Target, a halobacterial output domain-containing protein from Halogeometricum (possibly a single domain of it): MSNDTTTADSNAVPTNEPPRERLLHEIVSRVAEANDCGVFDLRPVSEVVDPEALEALLIASNTTMTVTFAYEGGLVRVSEAGVEFEFELD

Starting antibody Fv, with the heavy chain (HC) and light chain (LC) each numbered sequentially: VH: EVQLVQSGGDLVQPGGSLRLSCAVSGFDLEYAAMTWVRQAPGRGLEWVSLIFSDRQIYYADSVKGRFTISRDNSKNTLYLQMNSLRVEDTAVYYCAREFGVFSRGVYLKYWGQGTLVTVSS VL: DIQMTQSPSALSASVGDRVTITCQASQDVSNYLNWYQQKPGKAPKLLIYDASKLQTGVPSRFSGGGSGTDFTFTISSLQPEDIATYYCHQGYTENMTFGQGTKVELK

Predicted starting complex, target first:
Amino acid sequence: MSNDTTTADSNAVPTNEPPRERLLHEIVSRVAEANDCGVFDLRPVSEVVDPEALEALLIASNTTMTVTFAYEGGLVRVSEAGVEFEFELD
Amino acid sequence: EVQLVQSGGDLVQPGGSLRLSCAVSGFDLEYAAMTWVRQAPGRGLEWVSLIFSDRQIYYADSVKGRFTISRDNSKNTLYLQMNSLRVEDTAVYYCAREFGVFSRGVYLKYWGQGTLVTVSS
Amino acid sequence: DIQMTQSPSALSASVGDRVTITCQASQDVSNYLNWYQQKPGKAPKLLIYDASKLQTGVPSRFSGGGSGTDFTFTISSLQPEDIATYYCHQGYTENMTFGQGTKVELK
């Protein structure tokens, strides 16, 4: 069930920052926590996925989108419902 | 409109304690990386601490063990608890919002107005 | 720690002059070098990030360049409102560091 989310983007108070900054912050936070490491120990997420393209697919699209990409030994799954990270066991 | 409004500066004696506050508006503190930077009188800028998330917190060696960065997301307020203060901690303290960790380079886009902390006997 | 050394520490220039400030990092910081302007009694203001990218609302007379360990900051035609202290800053490591500053004054 990929629709569980910690984000409240449909009910959020508007902010002055680009939506991708908030999205990327969540990705980095969850992956660093899962890996029990510092955020500066991670490979820059911009080397793995284009942040502007990710934003366009998820926030600016006319349809519901889920994006999955490999990062730091697992899969990041991003949707309107939020950010999930799961290690790849194999 | 982004605003960072600081408070809590004071004159304290060596060994004393003080808590600085940085109330933010225009963004959700929960999804932001926040930094404290200080500037001693007539001197340059010195990084003090960073909070990226509740589990990703960093300190300059000069303050490690004495200062604690924290936040209350429900109040959208960042804190710096300063204990065991020394004369060399005398500075204007700024809170700032950092960006750019995703490309490995960070920069400080939004700054508070600064608050003076004076440590003297 | 990565040490950031600015040059010069102070300069005097006339309105209309080209002003150049350099910043040298003790280790390679790629292009993760930023420039800030600070006027007396005010917080620093971001002018340039990632070595050469101009922050929104910053006049085009400000520019930056370089990579690795050697960086430059230029004001193409100094204006009275540009009188300030300028700082370089590496954001490459969590223990970010600033240059000691360059004070720009009117001649």

All structures and outcomes here come from computer prediction, and none has been measured in an experiment.

## Mutant 1: HC Y31E/LC E94D

My guess from the modelling is that HC Y31E/LC E94D greatly weakens binding. HC Y31 lies against target R22 and E26. Glutamate forms a salt bridge with R22 but gives up E26, while HC D28 loses its own bridge to R22, so the charge pair has merely moved. LC D94 still meets target F40. The starting antibody remains the current lead.

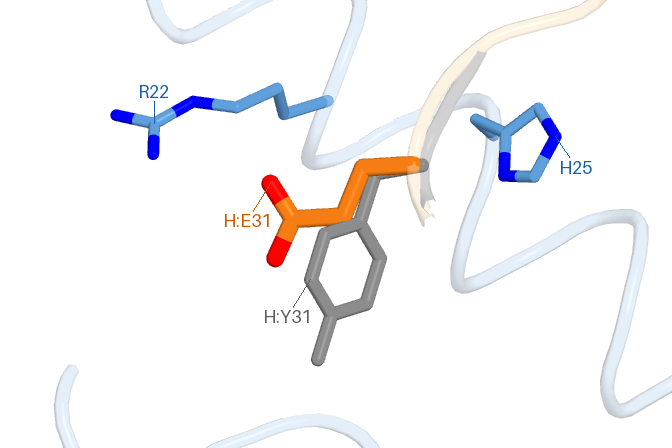
HC Y31E near target R22 and H25, with the old binder overlaid on the new pose, the old side chain gray, the new one orange and target residues blue. Only one of the repeated predictions is pictured each time, with dashes for its possible hydrogen bonds; a bond that most other predictions lack is treated as absent in the text.

## Mutant 2: HC F52Y/S103L

The model suggests that HC F52Y/S103L leaves affinity far lower than before. HC F52, in CDR-H2, nestles among target H25, V28, S29 and V39. In the mutant the antibody shifts, leaving the tyrosine only grazing target E26, while HC L103 reaches target E55 and I59. Either larger side chain could be disturbing the fit, and neither is kept.

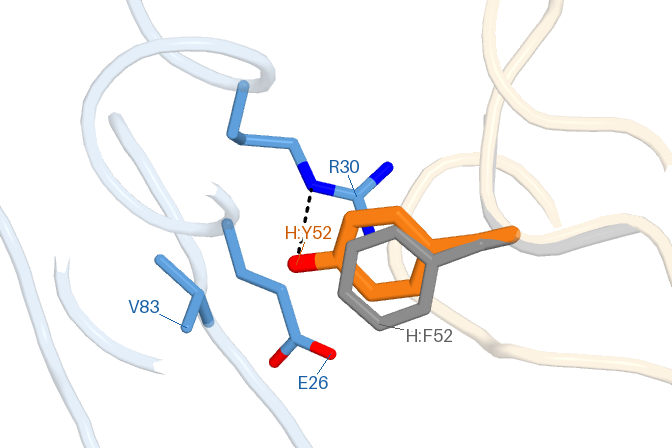
HC F52Y with target E26, R30 and V83, the old binder overlaid on the new pose.

## Mutant 3: HC A32S/A33L

In silico, the HC A32S/A33L mutant's affinity improves over the current lead. Both CDR-H1 alanines only brush target H25. Serine does the same, and leucine just reaches target F40. HC Y31 gains contact with H25, but HC F99 and F102 lose target E21, and HC Y58 loses packing against target V39. These contacts offer no clear explanation. The pair is carried forward as the current lead.

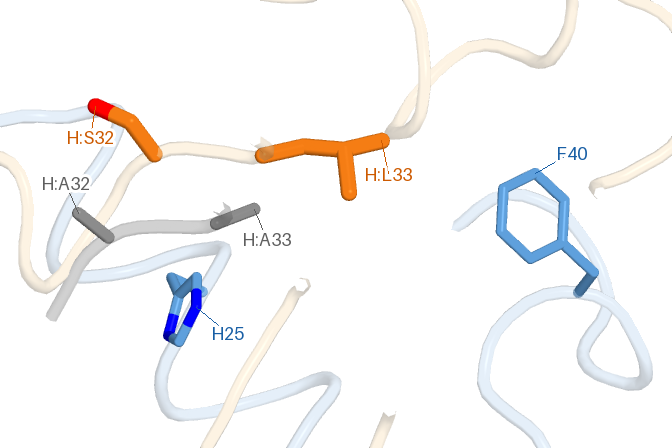
HC A32S/A33L beside target H25 and F40.

## Mutant 4: HC Y31D/L50S

I expect HC Y31D/L50S to weaken binding severely. In the current lead, HC Y31 rests on target R22 and H25, and HC L50 on target F40. The mutant cannot be placed reliably on the target, so its contacts are unknown. Trading two large side chains for small polar ones plausibly removes too much packing, and both mutations are dropped.

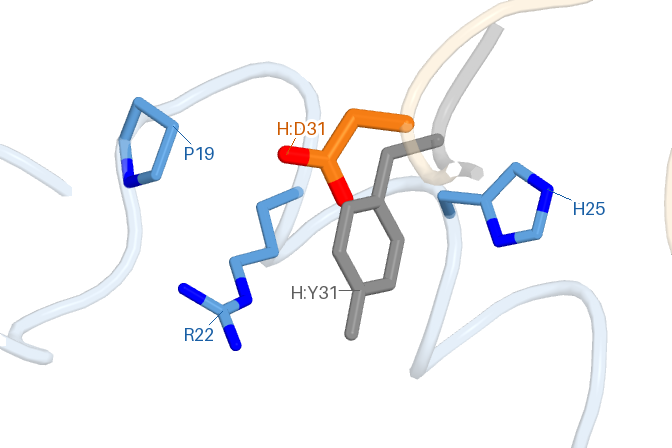
HC Y31D, overlaid on the earlier design's pose, near target P19, R22 and H25.

## Mutant 5: HC S53D/R104G

The model suggests that HC S53D/R104G raises affinity. HC S53 barely reaches target H25 and S29, whereas aspartate makes a hydrogen bond to S29. Glycine gives up most of the contact between HC R104 and target P44. HC V101 gains target V39, although HC Q56 and Y58 each lose a hydrogen bond to the target backbone. The new bond may help, as may a more flexible CDR-H3, but the effects cannot be separated. Both mutations join the current lead.

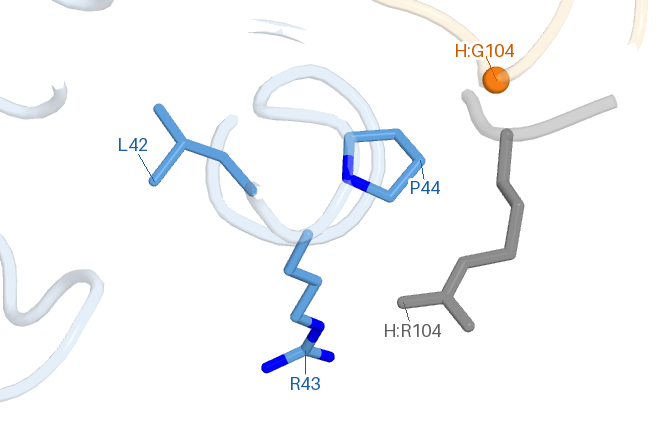
HC R104G beside target L42, R43 and P44.

## Mutant 6: HC V101L/LC M96Y

In silico, HC V101L/LC M96Y has affinity on par with the current lead. Leucine covers target V39 and F40 just as valine does, and LC position 96 makes no lasting target contact with either side chain. A salt bridge from HC R55 to target E33 appears and two hydrogen bonds return, without evident benefit. The current lead stays.

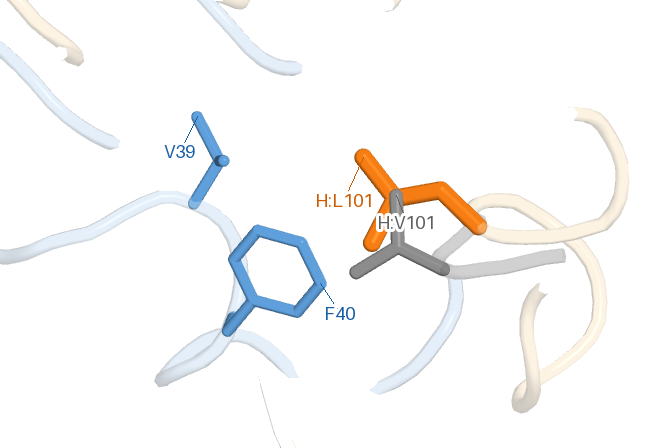
HC V101L against target V39 and F40.

## Mutant 7: HC Y58L/F102H

My prediction is that HC Y58L/F102H sharply weakens binding. HC F102, in CDR-H3, sits among target L24, H25, V28 and V45. Histidine preserves the backbone hydrogen bonds to target V45 and S46 but loses H25 and V28, suggesting that a smaller, more polar ring suits this largely hydrophobic site poorly. HC L58 still touches target F40, though losing its ring may also matter. Neither mutation is kept.

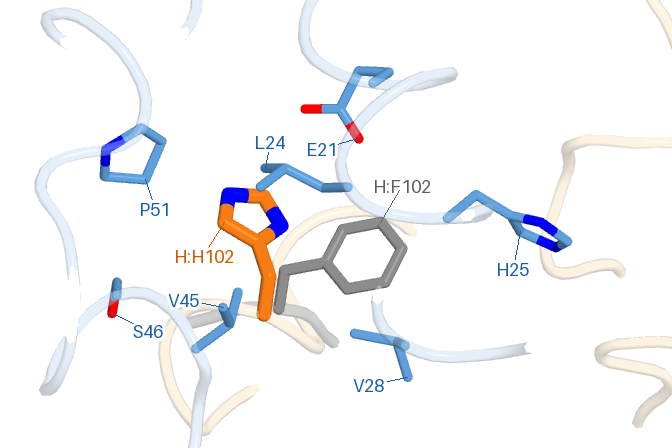
HC F102H among target E21, L24, H25, V28, V45, S46 and P51.

## Mutant 8: HC D28E/LC K53T

The model suggests that HC D28E/LC K53T leaves affinity about where it was. In the current lead, HC D28 only skims target E17. The longer glutamate forms a salt bridge with target R22, and its backbone bonds to E17. LC position 53 has no stable target contact before or after. Water may compete with the new polar contacts, offsetting their value. The pair is not adopted.

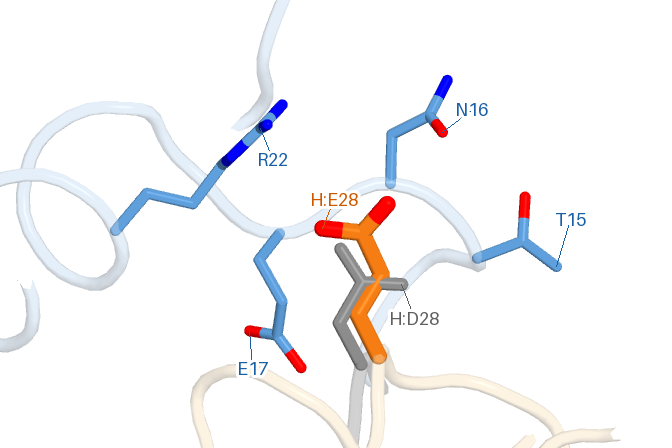
HC D28E near target T15, N16, E17 and R22.

## Mutant 9: HC D28G/S103W

In silico, the affinity of HC D28G/S103W falls below that of the current lead. Glycine, like aspartate, hardly touches target E17. HC S103 only grazes target P44 and S46, while tryptophan presses on target L24, S46 and P51. The antibody shifts, and HC V101 loses target V39. As in mutant 2, bulk at HC position 103 may be displacing the antibody. Both mutations are discarded.

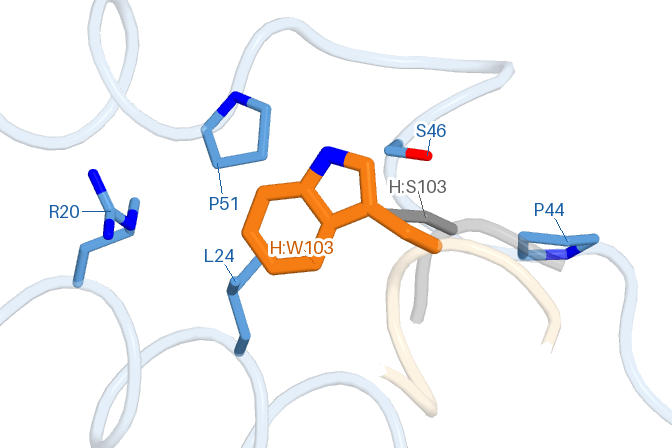
HC S103W with target R20, L24, P44, S46 and P51.

## Mutant 10: HC Y31E/F99Y

My guess is that HC Y31E/F99Y weakens binding, going by the prediction. Glutamate again bridges to target R22 but abandons the tyrosine's contacts with target H25 and E26. HC F99 has no persistent target contact, and tyrosine adds a hydrogen bond to target E17. Three mutants with an acid at HC position 31 have now fared poorly, which suggests that the ring's broad contact is worth more than a charge pair. The current lead is unchanged.

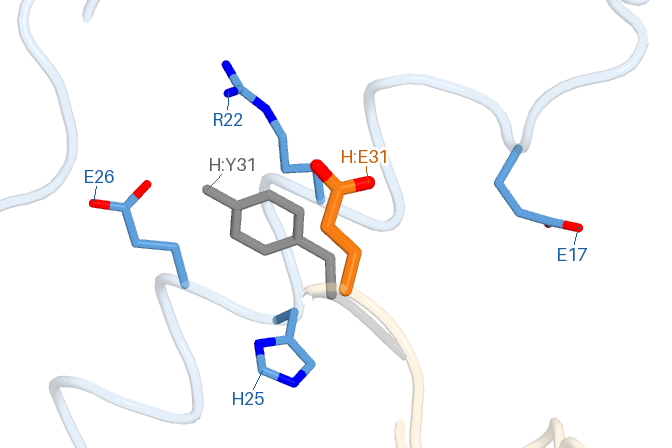
HC Y31E near target E17, R22, H25 and E26.

## Mutant 11: HC G26D/LC E94Q

The model suggests that HC G26D/LC E94Q leaves affinity essentially unchanged. Aspartate loses the backbone hydrogen bond from HC G26 to target N16, and glutamine meets target F40 as LC E94 does. Neither that bond nor the LC charge appears essential. The current lead is retained.

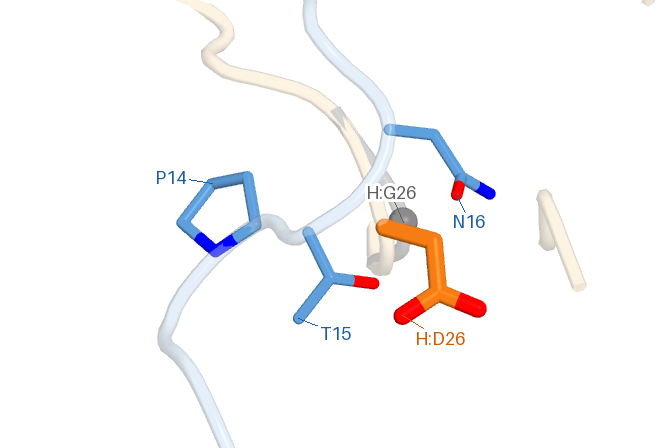
HC G26D near target P14, T15 and N16, the old binder overlaid on the new pose.

## Mutant 12: HC Y58T/LC E94V

In silico, HC Y58T/LC E94V shows a steep decline in affinity. Threonine scarcely reaches target F40, where the tyrosine ring lay, although LC V94 keeps that contact and HC L33 moves closer. HC F52 and D53 lose their hydrogen bonds to target H25 and S29. Together with mutant 7, this hints that the HC Y58 ring helps seat CDR-H2. The pair is dropped.

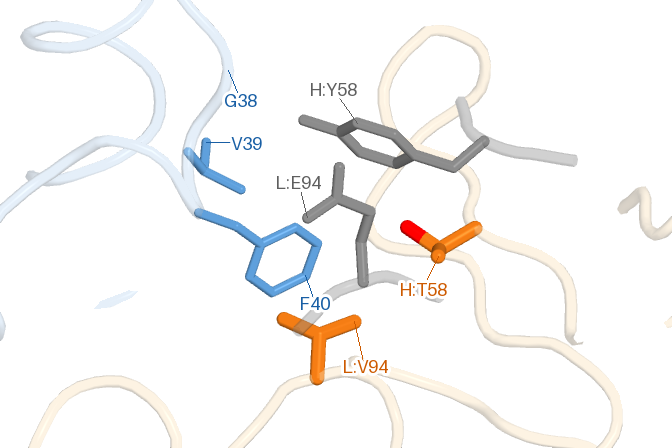
HC Y58T/LC E94V beside target G38, V39 and F40.

## Mutant 13: HC F27H/L50P

I predict that HC F27H/L50P greatly weakens binding. HC F27 only grazes target E17, and histidine makes similarly faint contacts with target N16, E17, P18 and E21. Proline loses the contact of HC L50 with target F40 and may distort its own strand. Along with mutant 4, this suggests that the leucine's hydrophobic reach matters. Neither mutation is carried forward.

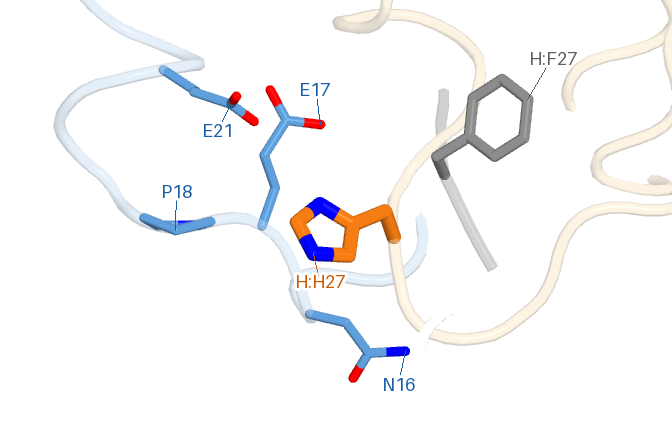
HC F27H near target N16, E17, P18 and E21.

## Mutant 14: HC G26R/F102N

The model suggests that HC G26R/F102N lowers affinity. The backbone hydrogen bond at HC position 26 moves from target N16 to T15. Asparagine keeps target L24 and V28 and bonds to the backbone of target E21, but loses packing with target H25 and V45 and the bonds to S46. LC Y32 picks up target P44 and E47. As with histidine, a polar side chain seems a poor substitute for HC F102. The current lead stays.

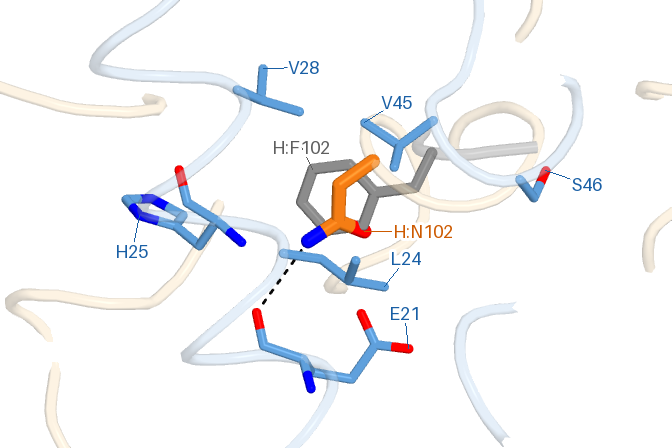
HC F102N among target E21, L24, H25, V28, V45 and S46.

## Mutant 15: HC G26D/F52Y

In silico, the HC G26D/F52Y mutant's affinity declines relative to the current lead. Aspartate again loses the bond to target N16. Tyrosine this time keeps the phenylalanine's contacts and adds a hydrogen bond to the backbone of target H25, while HC V101 loses target V39. Since HC G26D was tolerated in mutant 11, tyrosine is the likelier cause, perhaps because its hydroxyl is costly to bury. The pair is not kept.

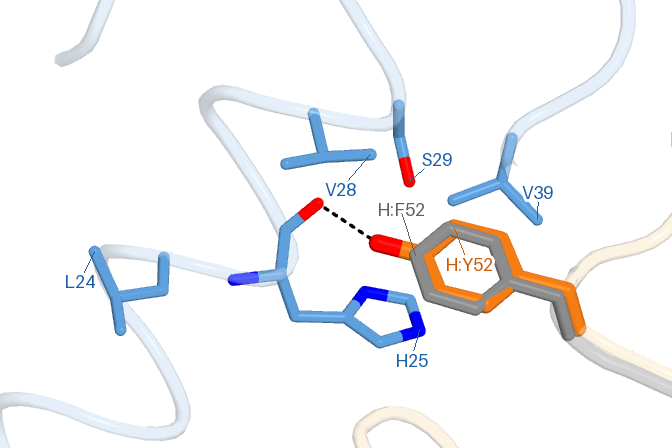
HC F52Y among target L24, H25, V28, S29 and V39.

## The final design

The best design is mutant 5, which carries HC A32S/A33L/S53D/R104G. Its predicted affinity is far better than that of the starting antibody, and its interface is modelled with moderate confidence.

Final sequence: VH: EVQLVQSGGDLVQPGGSLRLSCAVSGFDLEYSLMTWVRQAPGRGLEWVSLIFDDRQIYYADSVKGRFTISRDNSKNTLYLQMNSLRVEDTAVYYCAREFGVFSGGVYLKYWGQGTLVTVSS VL: DIQMTQSPSALSASVGDRVTITCQASQDVSNYLNWYQQKPGKAPKLLIYDASKLQTGVPSRFSGGGSGTDFTFTISSLQPEDIATYYCHQGYTENMTFGQGTKVELK

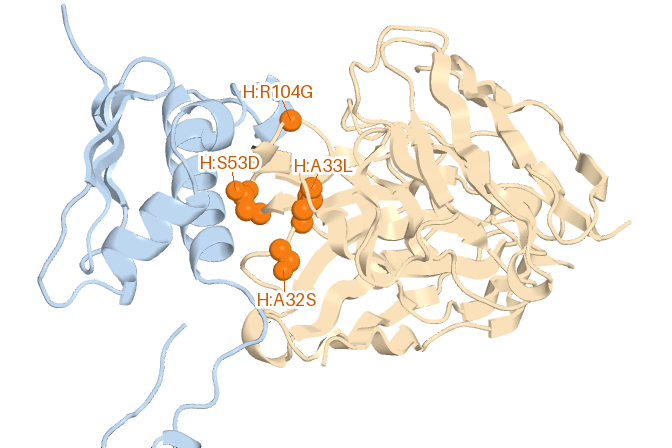
The final complex, with the target pale blue, the antibody pale orange and the side chains that differ from the start as orange spheres.

## What this target wants

The predictions favor a binder that covers two neighbouring patches, though paired mutations make each position's role an inference. On the target helix bearing R22 to S29, they favor tyrosine at HC position 31 and phenylalanine at HC positions 52 and 102, with HC F102 also bonding backbone to backbone with target V45 and S46. Around target V39 and F40, they favor HC L50, the ring of HC Y58 and an aliphatic side chain at HC position 101, supported by HC V106. They also favor the pairs HC S32/L33 and HC D53/G104, with the aspartate bonding to target S29.

They disfavor acids at HC position 31, polar replacements for HC F102, a hydroxyl on HC F52, smaller residues at HC positions 50 and 58, and bulk at HC position 103. Extra salt bridges and hydrogen bonds often bring no predicted gain, especially when they come at the expense of packing.